# Tuning an antibody Fv against zebrafish NADH-cytochrome b5 reductase 2

Target sequence: SVKYPLPLIEKEEINHDTKRFRFGLPSSSHVLGLPIGQHIYLSAKVNGSLVVRAYTPVSSDQDQGYVDLVVKVYYKNTHPSYPDGGKMSQYLDNMKIGDTIDFRGPNGLLVYN

Starting Fv: VH: QVQLQESGPGLVKPSETLSLTCTVSGFSVSRADWHWVRQAPGKGLEWLGVIHKDESTNYNTPFTSRLTISVDTSKNQFSLKLSSVTAADTAVYYCAREKNRYFDHWGQGTLVTVSS VL: EIVLTQSPDFQSVTPKEKVTITCRASQSIILNLHWYQQKPDQSPKLLIKHAYMLDSGIPSRFSGSGSGTDFTLTINSLEAEDAATYYCQQNTKTQSTFGQGTKLEIK

In silico complex, binder last:
């Protein structure tokens, strides 16, 4: 399926380990096109290895021009059972405004309205 | 609600130091990046510099040798000092808060005139 | 350094007309382009963030478009209160740049 590199445009703290990540779509007239309850996949190379993780957006197609994810960041050395933390959540936390990440749906994404 | 207000002398003599303070209310100065922007009469906006949450600074290149931006968390303020001023430094000076790379709150601006 | 060039510098317009202002970046800034309105003797006011996202409370006659290097601010059906100077802005971690401004006057 098609991958869409989307830029991080907002990062907001919700609490000490949970943040809202807002990604811009190609225009204000685009919507994600993801049915309610379904998930998208994010992929990124972390330390040379491809990491793929599923997320259910908190935004909907009523939110034109962007897609929001609320993500708990699993930091290194916070939980003894997970000393390295979460690969994707930390990758997202380290992204700067303007950096892109690849989005992919179970089916095609990005619908022009 | 977040509010920013510039204060300081409106008149500064040439060769002296221009010193301004931005007082922040409704938000902790330690939780954002803060900017100074100026506008000479009849001219456009000119970015001067930023102080980051970690108190590191970045200055616009022409001002690197003359500009100091600092923060005082106990008073919830940040400040600008511009040394060795000339008439070219006459401008309205604005402070602004950065959020996600855009400036969402601005002070009212304060006019500083450099004249003998 | 990233340079932003606006066009035009000045435009005299009739109410209810569509107005288009452009901003061109010297290198790609993706969506990192923001628009501000400044009325005489007032501080700048955020209009549009991230190229096309209207700030809260901004009338829907304002819209933005573009990505990369070429950006446009559009005012559909101009109103008299829209007489102002408009600035585009980019802001990286270490440097911010404003366009030179576009002044709109109402005939």
């Amino acid at each position: 399926s098609v991958k869409y590199p989307l830029p991080l445009i907002e990062k907001e703290e919700i609490n000490h380990d949970t943040k809202r990540f807002r990604f811009g779509l190609p225009s204000s007239s685009h919507v994600l096109g993801l049915p309610i309850g379904q998930h998208i996949y994010l992929s990124a190379k972390v330390n040379g290895s491809l990491v793929v993780r599923a997320y259910t957006p908190v935004s909907s197609d009523q939110d034109q021009g962007y897609v929001d994810l609320v993500v708990k960041v699993y930091y290194k050395n916070t939980h003894p059972s997970y000393p390295d933390g979460g690969k994707m959540s930390q990758y997202l936390d380290n992204m700067k405004i303007g950096d892109t990440i690849d989005f992919r749906g179970p089916n095609g994404l990005l619908v022009y309205n | 609600q977040v509010q920013l207000q510039e204060s300081g002398p409106g008149l500064v003599k040439p060769s002296e130091t221009l010193s301004l303070t931005c007082t922040v209310s409704g938000f902790s100065v330690s939780r954002a990046d803060w900017h100074w922007v100026r506008q000479a009469p009849g001219k456009g906006l000119e970015w001067l510099g930023v102080i980051h949450k970690d108190e590191s600074t970045n200055y616009n290149t022409p001002f690197t040798s003359r500009l100091t931006i600092s923060v005082d968390t106990s008073k919830n303020q940040f400040s600008l000092k511009l040394s060795s001023v000339t008439a070219a430094d006459t401008a309205v000076y604005y402070c602004a808060r950065e959020k996600n790379r855009y400036f969402d709150h601005w002070g009212q601006g304060t006019l500083v005139t450099v004249s003998s | 350094e990233i340079v932003l060039t606006q066009s035009p510098d000045f435009q005299s317009v009739t109410p209810k007309e569509k107005v288009t202002i452009t901003c061109r970046a010297s290198q790609s800034i993706i969506l990192n382009l923001h628009w501000y309105q400044q009325k005489p003797d007032q501080s700048p006011k955020l209009l549009i963030k991230h190229a096309y996202m209207l700030d809260s409370g901004i009338p829907s006659r304002f819209s933005g478009s573009g990505s990369g290097t070429d950006f446009t601010l559009t005012i559909n059906s101009l109103e008299a209160e829209d007489a102002a100077t408009y600035y585009c802005q980019q802001n990286t971690k270490t440097q911010s740049t404003f366009g030179q401004g576009t002044k709109l006057e109402i005939k």

The target was the FAD-binding FR-type domain of NADH-cytochrome b5 reductase 2 from Danio rerio. Its site combined an acidic stretch of strand (Glu10, Glu12 and Glu13, around Lys11), nonpolar and aromatic side chains (Pro7, Ile9, Tyr66 and Ile97), and loop segments at Leu25 to Ser28 and around Gly65. The heavy chain (HC) covered most of the acidic stretch and Ile97, while the light chain (LC) covered the rest.

Binder residues carry an HC or LC label, and numbering is sequential along each chain rather than following an antibody scheme. All structures and binding effects described here were computed, and none was measured in a lab.

## 1. HC N100Y

Predicted affinity decreased with HC N100Y. In the starting design, HC Asn100 in CDR-H3 lay against target Glu10 and hydrogen-bonded to Glu12 and the backbone of Lys11. The tyrosine mutant could not be placed reliably on the target. A short amide can donate and accept hydrogen bonds at close range, and a long phenol probably could not reproduce that geometry.

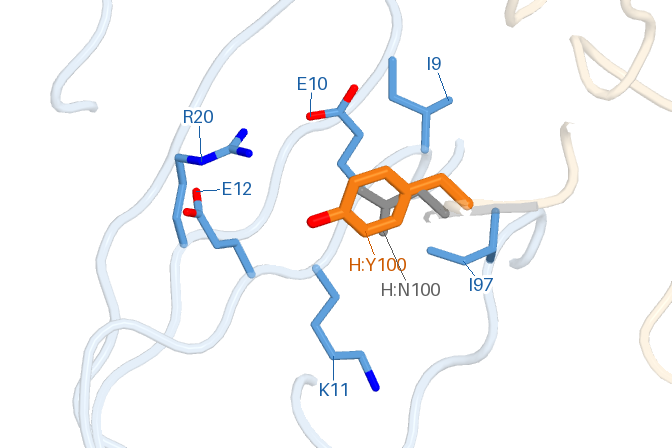
HC N100Y is shown with the old side chain in gray, the new one in orange, and target residues including Glu10, Lys11 and Glu12 in blue. Dashes in these pictures mark polar contacts in a single prediction; a bond that most other predictions lack is treated as absent in the text.

## 2. HC and LC as at the start, with LC I30L

LC I30L was predicted to be neutral, so the starting design remained the current lead. LC Ile30 in CDR-L1 rested on target Pro7, whereas leucine only grazed Pro7, Gly98 and Thr100. These isomers are similarly hydrophobic, and moving the branch point apparently mattered little.

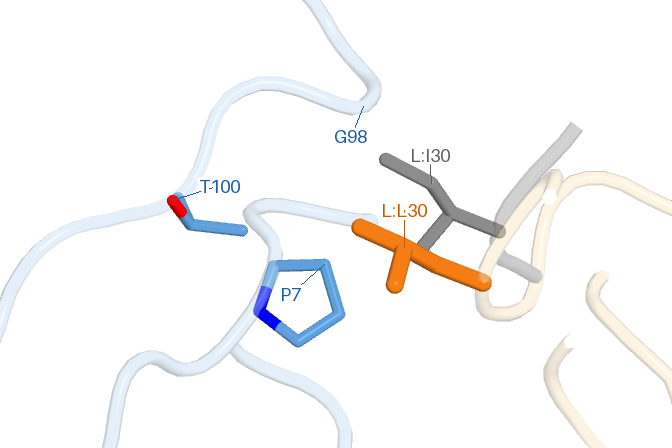
LC I30L is shown beside target Pro7, Gly98 and Thr100.

## 3. HC R101Y

The HC R101Y mutant was expected to be a much weaker binder. HC Arg101 in CDR-H3 leaned on target Ile97 without forming a salt bridge, and tyrosine left the binding mode uncertain. Arginine can bend around a neighbor, so a rigid ring may have been harder to accommodate.

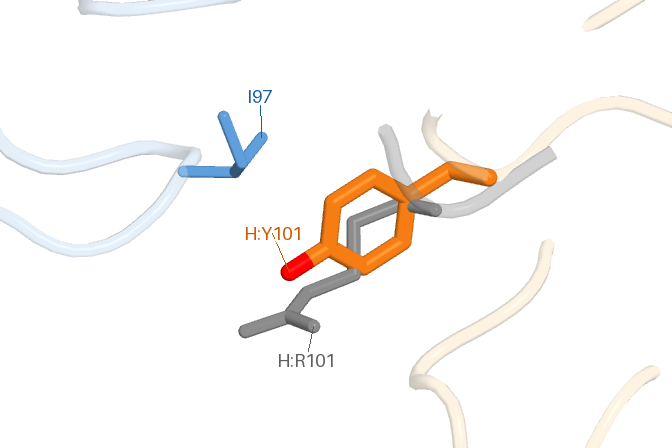
HC R101Y appears next to target Ile97.

## 4. LC Y52Q

With LC Y52Q, predicted affinity was far lower. LC Tyr52 in CDR-L2 hydrogen-bonded to the backbone of target Leu25 and Gly65 while packing against Ser27, Ser28 and Gly65. No dependable complex emerged for glutamine. It can also form hydrogen bonds, but it likely lacked the reach and flat surface to engage these loops together.

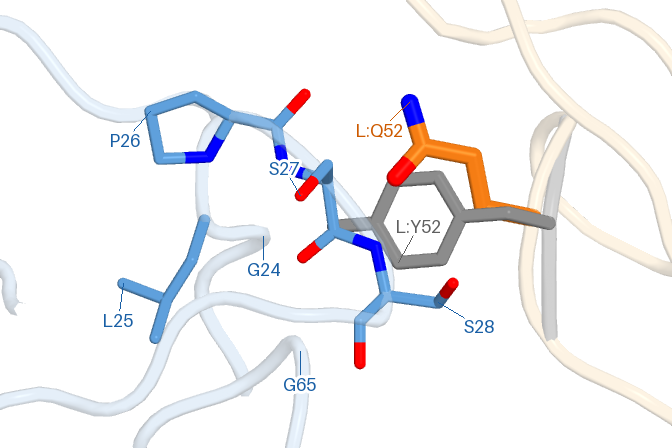
The LC Y52Q mutant is laid onto the earlier design's pose, with target Gly24 through Ser28 and Gly65 drawn.

## 5. LC K93P

LC K93P increased predicted affinity, and this mutant became the current lead. Neither lysine nor proline at this CDR-L3 position made a lasting contact with the target, so direct contacts did not explain the gain. Proline restricts the backbone and may have steadied a useful loop shape.

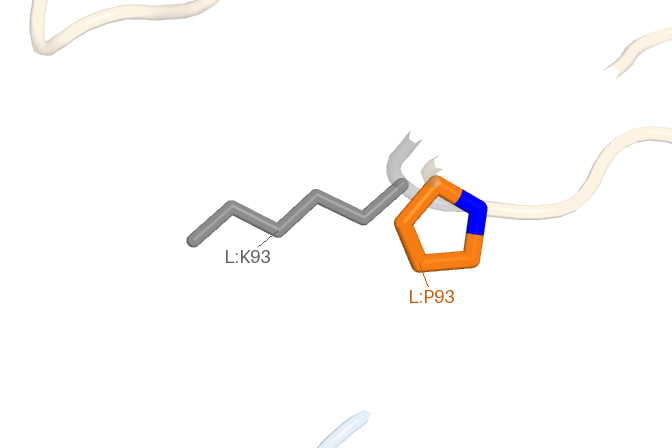
LC K93P is shown with no target residue near enough to draw.

## 6. HC R101L

HC R101L was predicted to be deleterious relative to the current lead. Leucine still touched target Ile97, as arginine had, but the salt bridge from HC Arg31 to target Glu13 disappeared. LC His50 also lost its hydrogen bond and packing with target Glu10. The branched side chain may have kept its local contact at the cost of shifting the wider interface.

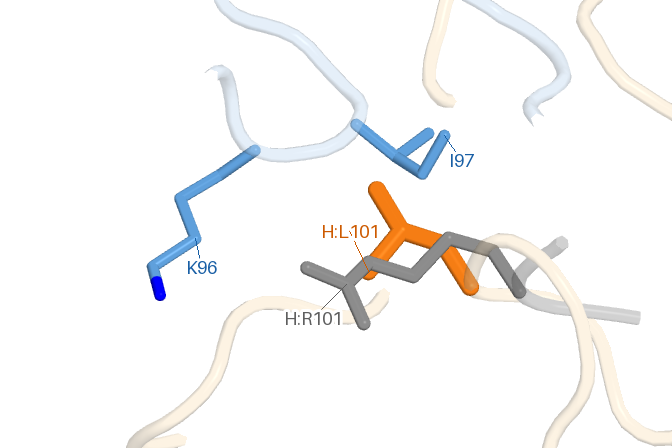
HC R101L is drawn with target Lys96 and Ile97.

## 7. LC Y52V

Predicted affinity decreased sharply with LC Y52V. Valine has no hydroxyl to offer the backbone of target Leu25 and Gly65, and the mutant had no convincing bound arrangement. Taken with the glutamine result, this suggested that neither polarity nor hydrophobicity alone could replace tyrosine's ring and polar tip.

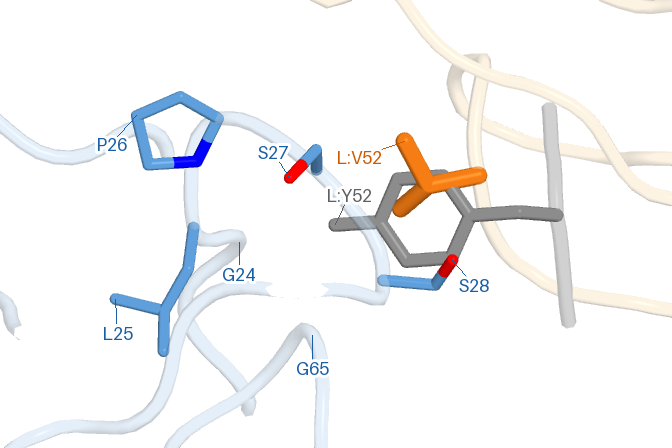
LC Y52V is shown among target Gly24 through Ser28 and Gly65.

## 8. LC L31K

The LC L31K swap was predicted to be strongly deleterious. LC Leu31 in CDR-L1, which had touched target Ile9 in the starting model, sat against target Gly24 in the current lead. The lysine mutant's position on the target was unresolved. A charged amine would plausibly be costly to strip of water in such nonpolar surroundings.

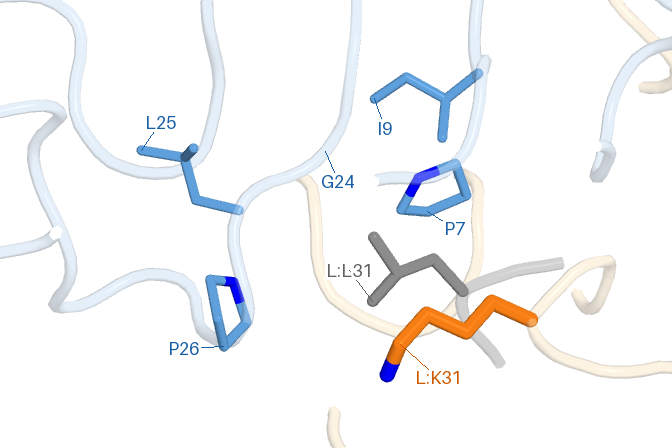
LC L31K appears with target Pro7, Ile9, Gly24, Leu25 and Pro26.

## 9. LC Q95S

LC Q95S left predicted affinity essentially unchanged and was not carried forward. Neither glutamine nor serine at this CDR-L3 position engaged the target consistently, so shortening the polar side chain had no evident interaction to disturb.

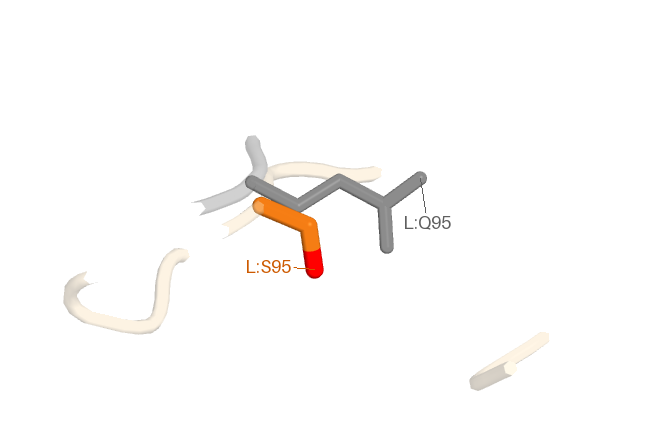
LC Q95S is pictured with no target residue in drawing range.

## 10. LC L31F

Predicted affinity was much lower for LC L31F. Leucine's fit against target Gly24 gave way to a complex too uncertain to interpret. Phenylalanine kept the position nonpolar, so hydrophobicity was evidently not enough, and the broad ring may have been too large or too flat for the space.

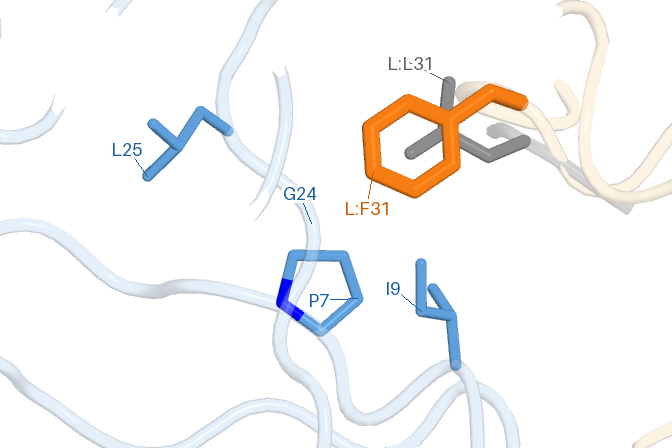
LC L31F is shown near target Pro7, Ile9, Gly24 and Leu25.

## 11. LC L31G

The LC L31G mutant was expected to be a far weaker binder. Glycine removed the side chain that had met target Gly24, and no reliable placement was found. It probably left a gap and loosened CDR-L1, so simply making room did not help here.

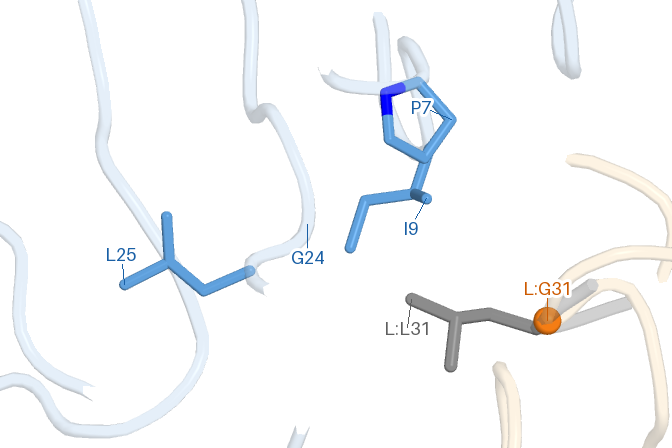
LC L31G is drawn alongside target Pro7, Ile9, Gly24 and Leu25.

## 12. HC R101A

HC R101A was predicted to be beneficial and joined LC K93P in the current lead. Alanine preserved the contact with target Ile97. Elsewhere, HC Asn100 gained packing against target Ile97, and LC Leu31 against target Pro7. In exchange, LC His50 lost its hydrogen bond and packing with target Glu10, and LC Met53 lost touch with target Ile9.

A methyl group apparently sufficed and may have let the loop settle more comfortably. That would fit flexible arginine being tolerated better than branched leucine or aromatic tyrosine.

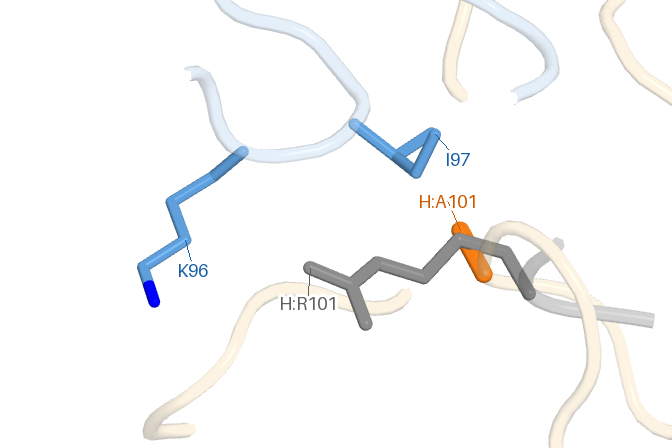
HC R101A is shown beside target Lys96 and Ile97.

## 13. LC M53F

Predicted affinity was higher with LC M53F, which was added to the current lead. LC Met53 in CDR-L2 had been touching only target Tyr66, while phenylalanine reached both Tyr66 and Ile9. A rigid ring likely spanned this aromatic and aliphatic patch better than a flexible thioether. LC Pro93 also came to rest against target Lys96, which may have contributed.

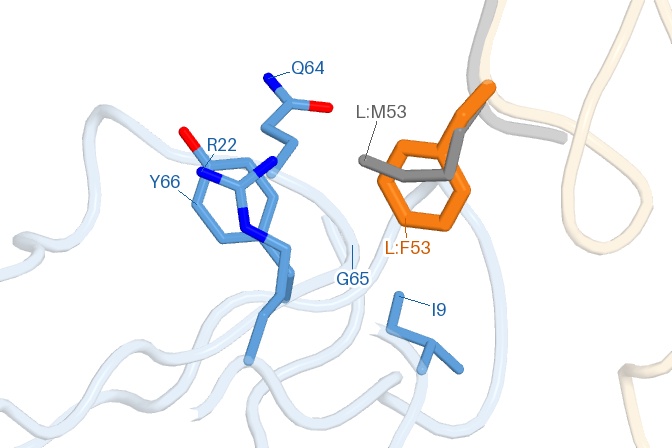
LC M53F appears with target Ile9, Arg22, Gln64, Gly65 and Tyr66.

## 14. LC L31W

LC L31W greatly decreased predicted affinity. LC Leu31 by then nestled against target Pro7 and Gly24, and tryptophan yielded no trustworthy bound structure. Together with the lysine, phenylalanine and glycine mutants, this pointed to a space suited to a medium-sized aliphatic side chain.

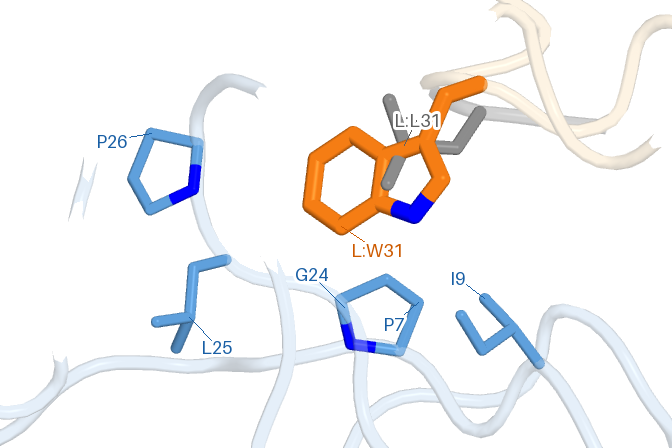
LC L31W is shown with target Pro7, Ile9, Gly24, Leu25 and Pro26.

## 15. HC H52R

The HC H52R swap was predicted to be neutral and was not kept. This CDR-H2 position had no persistent target contact as either histidine or arginine. Although the site was partly acidic, adding a positive charge without a partner brought no apparent benefit.

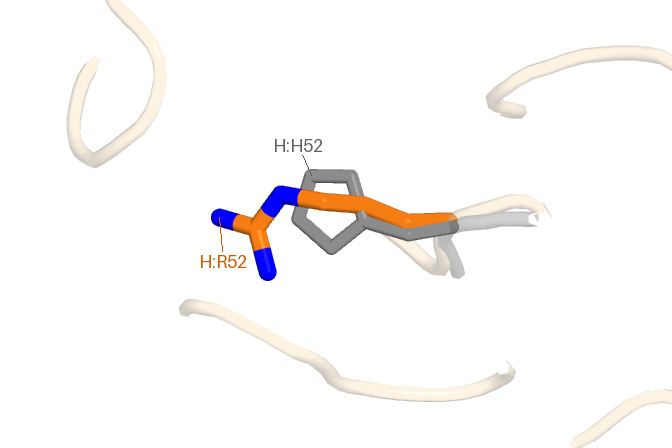
HC H52R is shown without target residues, none being close enough to draw.

## 16. HC N100L

For HC N100L, predicted affinity was far lower. HC Asn100 had packed against target Glu10 and Ile97 while hydrogen-bonding to Glu12 and the Lys11 backbone. The leucine mutant could not be positioned with confidence. Leucine roughly matches asparagine's shape but cannot form side-chain hydrogen bonds, so this and the tyrosine result suggested a need for both compactness and polarity.

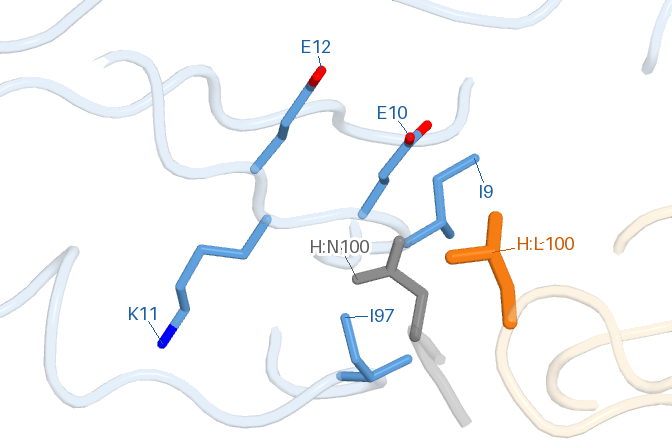
HC N100L is drawn with target Ile9 through Glu12 and Ile97.

## 17. LC I30L

LC I30L, repeated on the current lead, again gave about the same predicted affinity, and isoleucine stayed. This time leucine rested on target Pro7 just as isoleucine did. Either isomer seemed able to cover the proline ring.

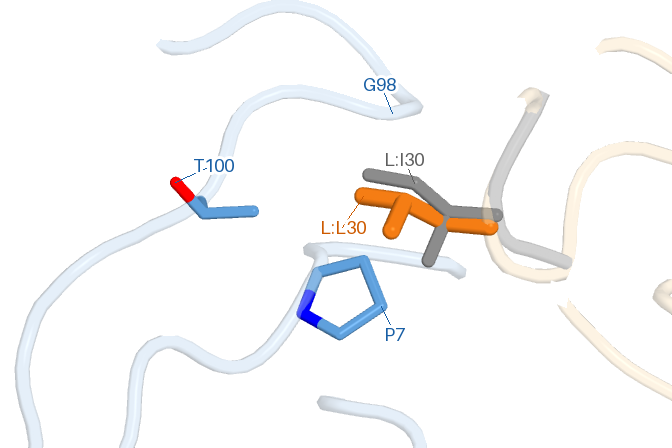
LC I30L appears near target Pro7, Gly98 and Thr100.

## 18. LC N32A

Predicted affinity held steady with LC N32A, and the current lead was unchanged. Neither asparagine nor alanine maintained contact with the target. Despite sitting next to the sensitive LC Leu31 in CDR-L1, this amide appeared dispensable.

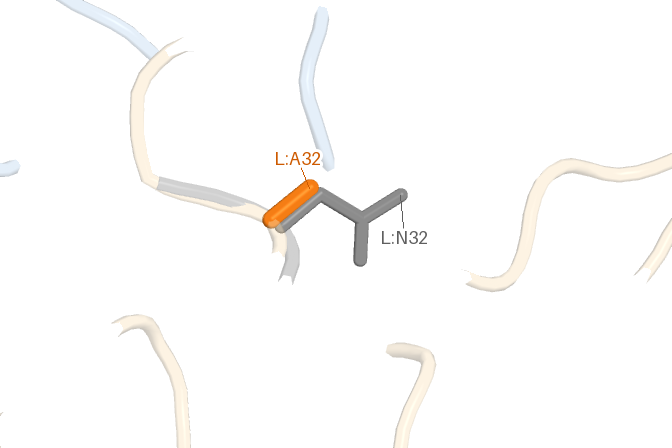
LC N32A is shown with no target residue close enough to include.

## The resulting design

The best design overall combined HC R101A + LC M53F + LC K93P. It was expected to be a much stronger binder than the starting Fv, and its interface was modelled with confidence.

Final Fv: VH: QVQLQESGPGLVKPSETLSLTCTVSGFSVSRADWHWVRQAPGKGLEWLGVIHKDESTNYNTPFTSRLTISVDTSKNQFSLKLSSVTAADTAVYYCAREKNAYFDHWGQGTLVTVSS VL: EIVLTQSPDFQSVTPKEKVTITCRASQSIILNLHWYQQKPDQSPKLLIKHAYFLDSGIPSRFSGSGSGTDFTLTINSLEAEDAATYYCQQNTPTQSTFGQGTKLEIK

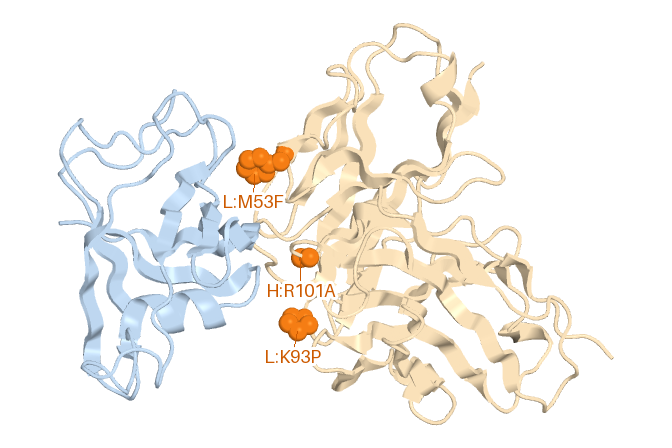
The whole final complex is shown with the target in pale blue, the binder in pale orange, and side chains that differ from the start as orange spheres.

## What this target wants from a binder

Along the acidic strand, the predictions favored well-placed polar partners. HC Arg31 and HC Lys99 formed salt bridges with target Glu13 and Glu12, respectively, though neither was varied. HC Asn100 supplied a compact amide for target Glu12 and the Lys11 backbone, and small HC Ala101 was the best option tried against target Ile97.

On the light chain, they favored aliphatic LC Leu31 against target Pro7 and Gly24, LC Tyr52 bonding to the backbone of target Leu25 and Gly65, and aromatic LC Phe53 across target Ile9 and Tyr66. LC His50, also never varied, held the backbone of target Ile9. LC position 30 accepted isoleucine or leucine, and proline was preferred to lysine at LC position 93.

The predictions argued against branched or aromatic bulk at HC position 101, against charge, rings or glycine at LC position 31, and against giving up the hydrogen bonds of HC Asn100 or LC Tyr52.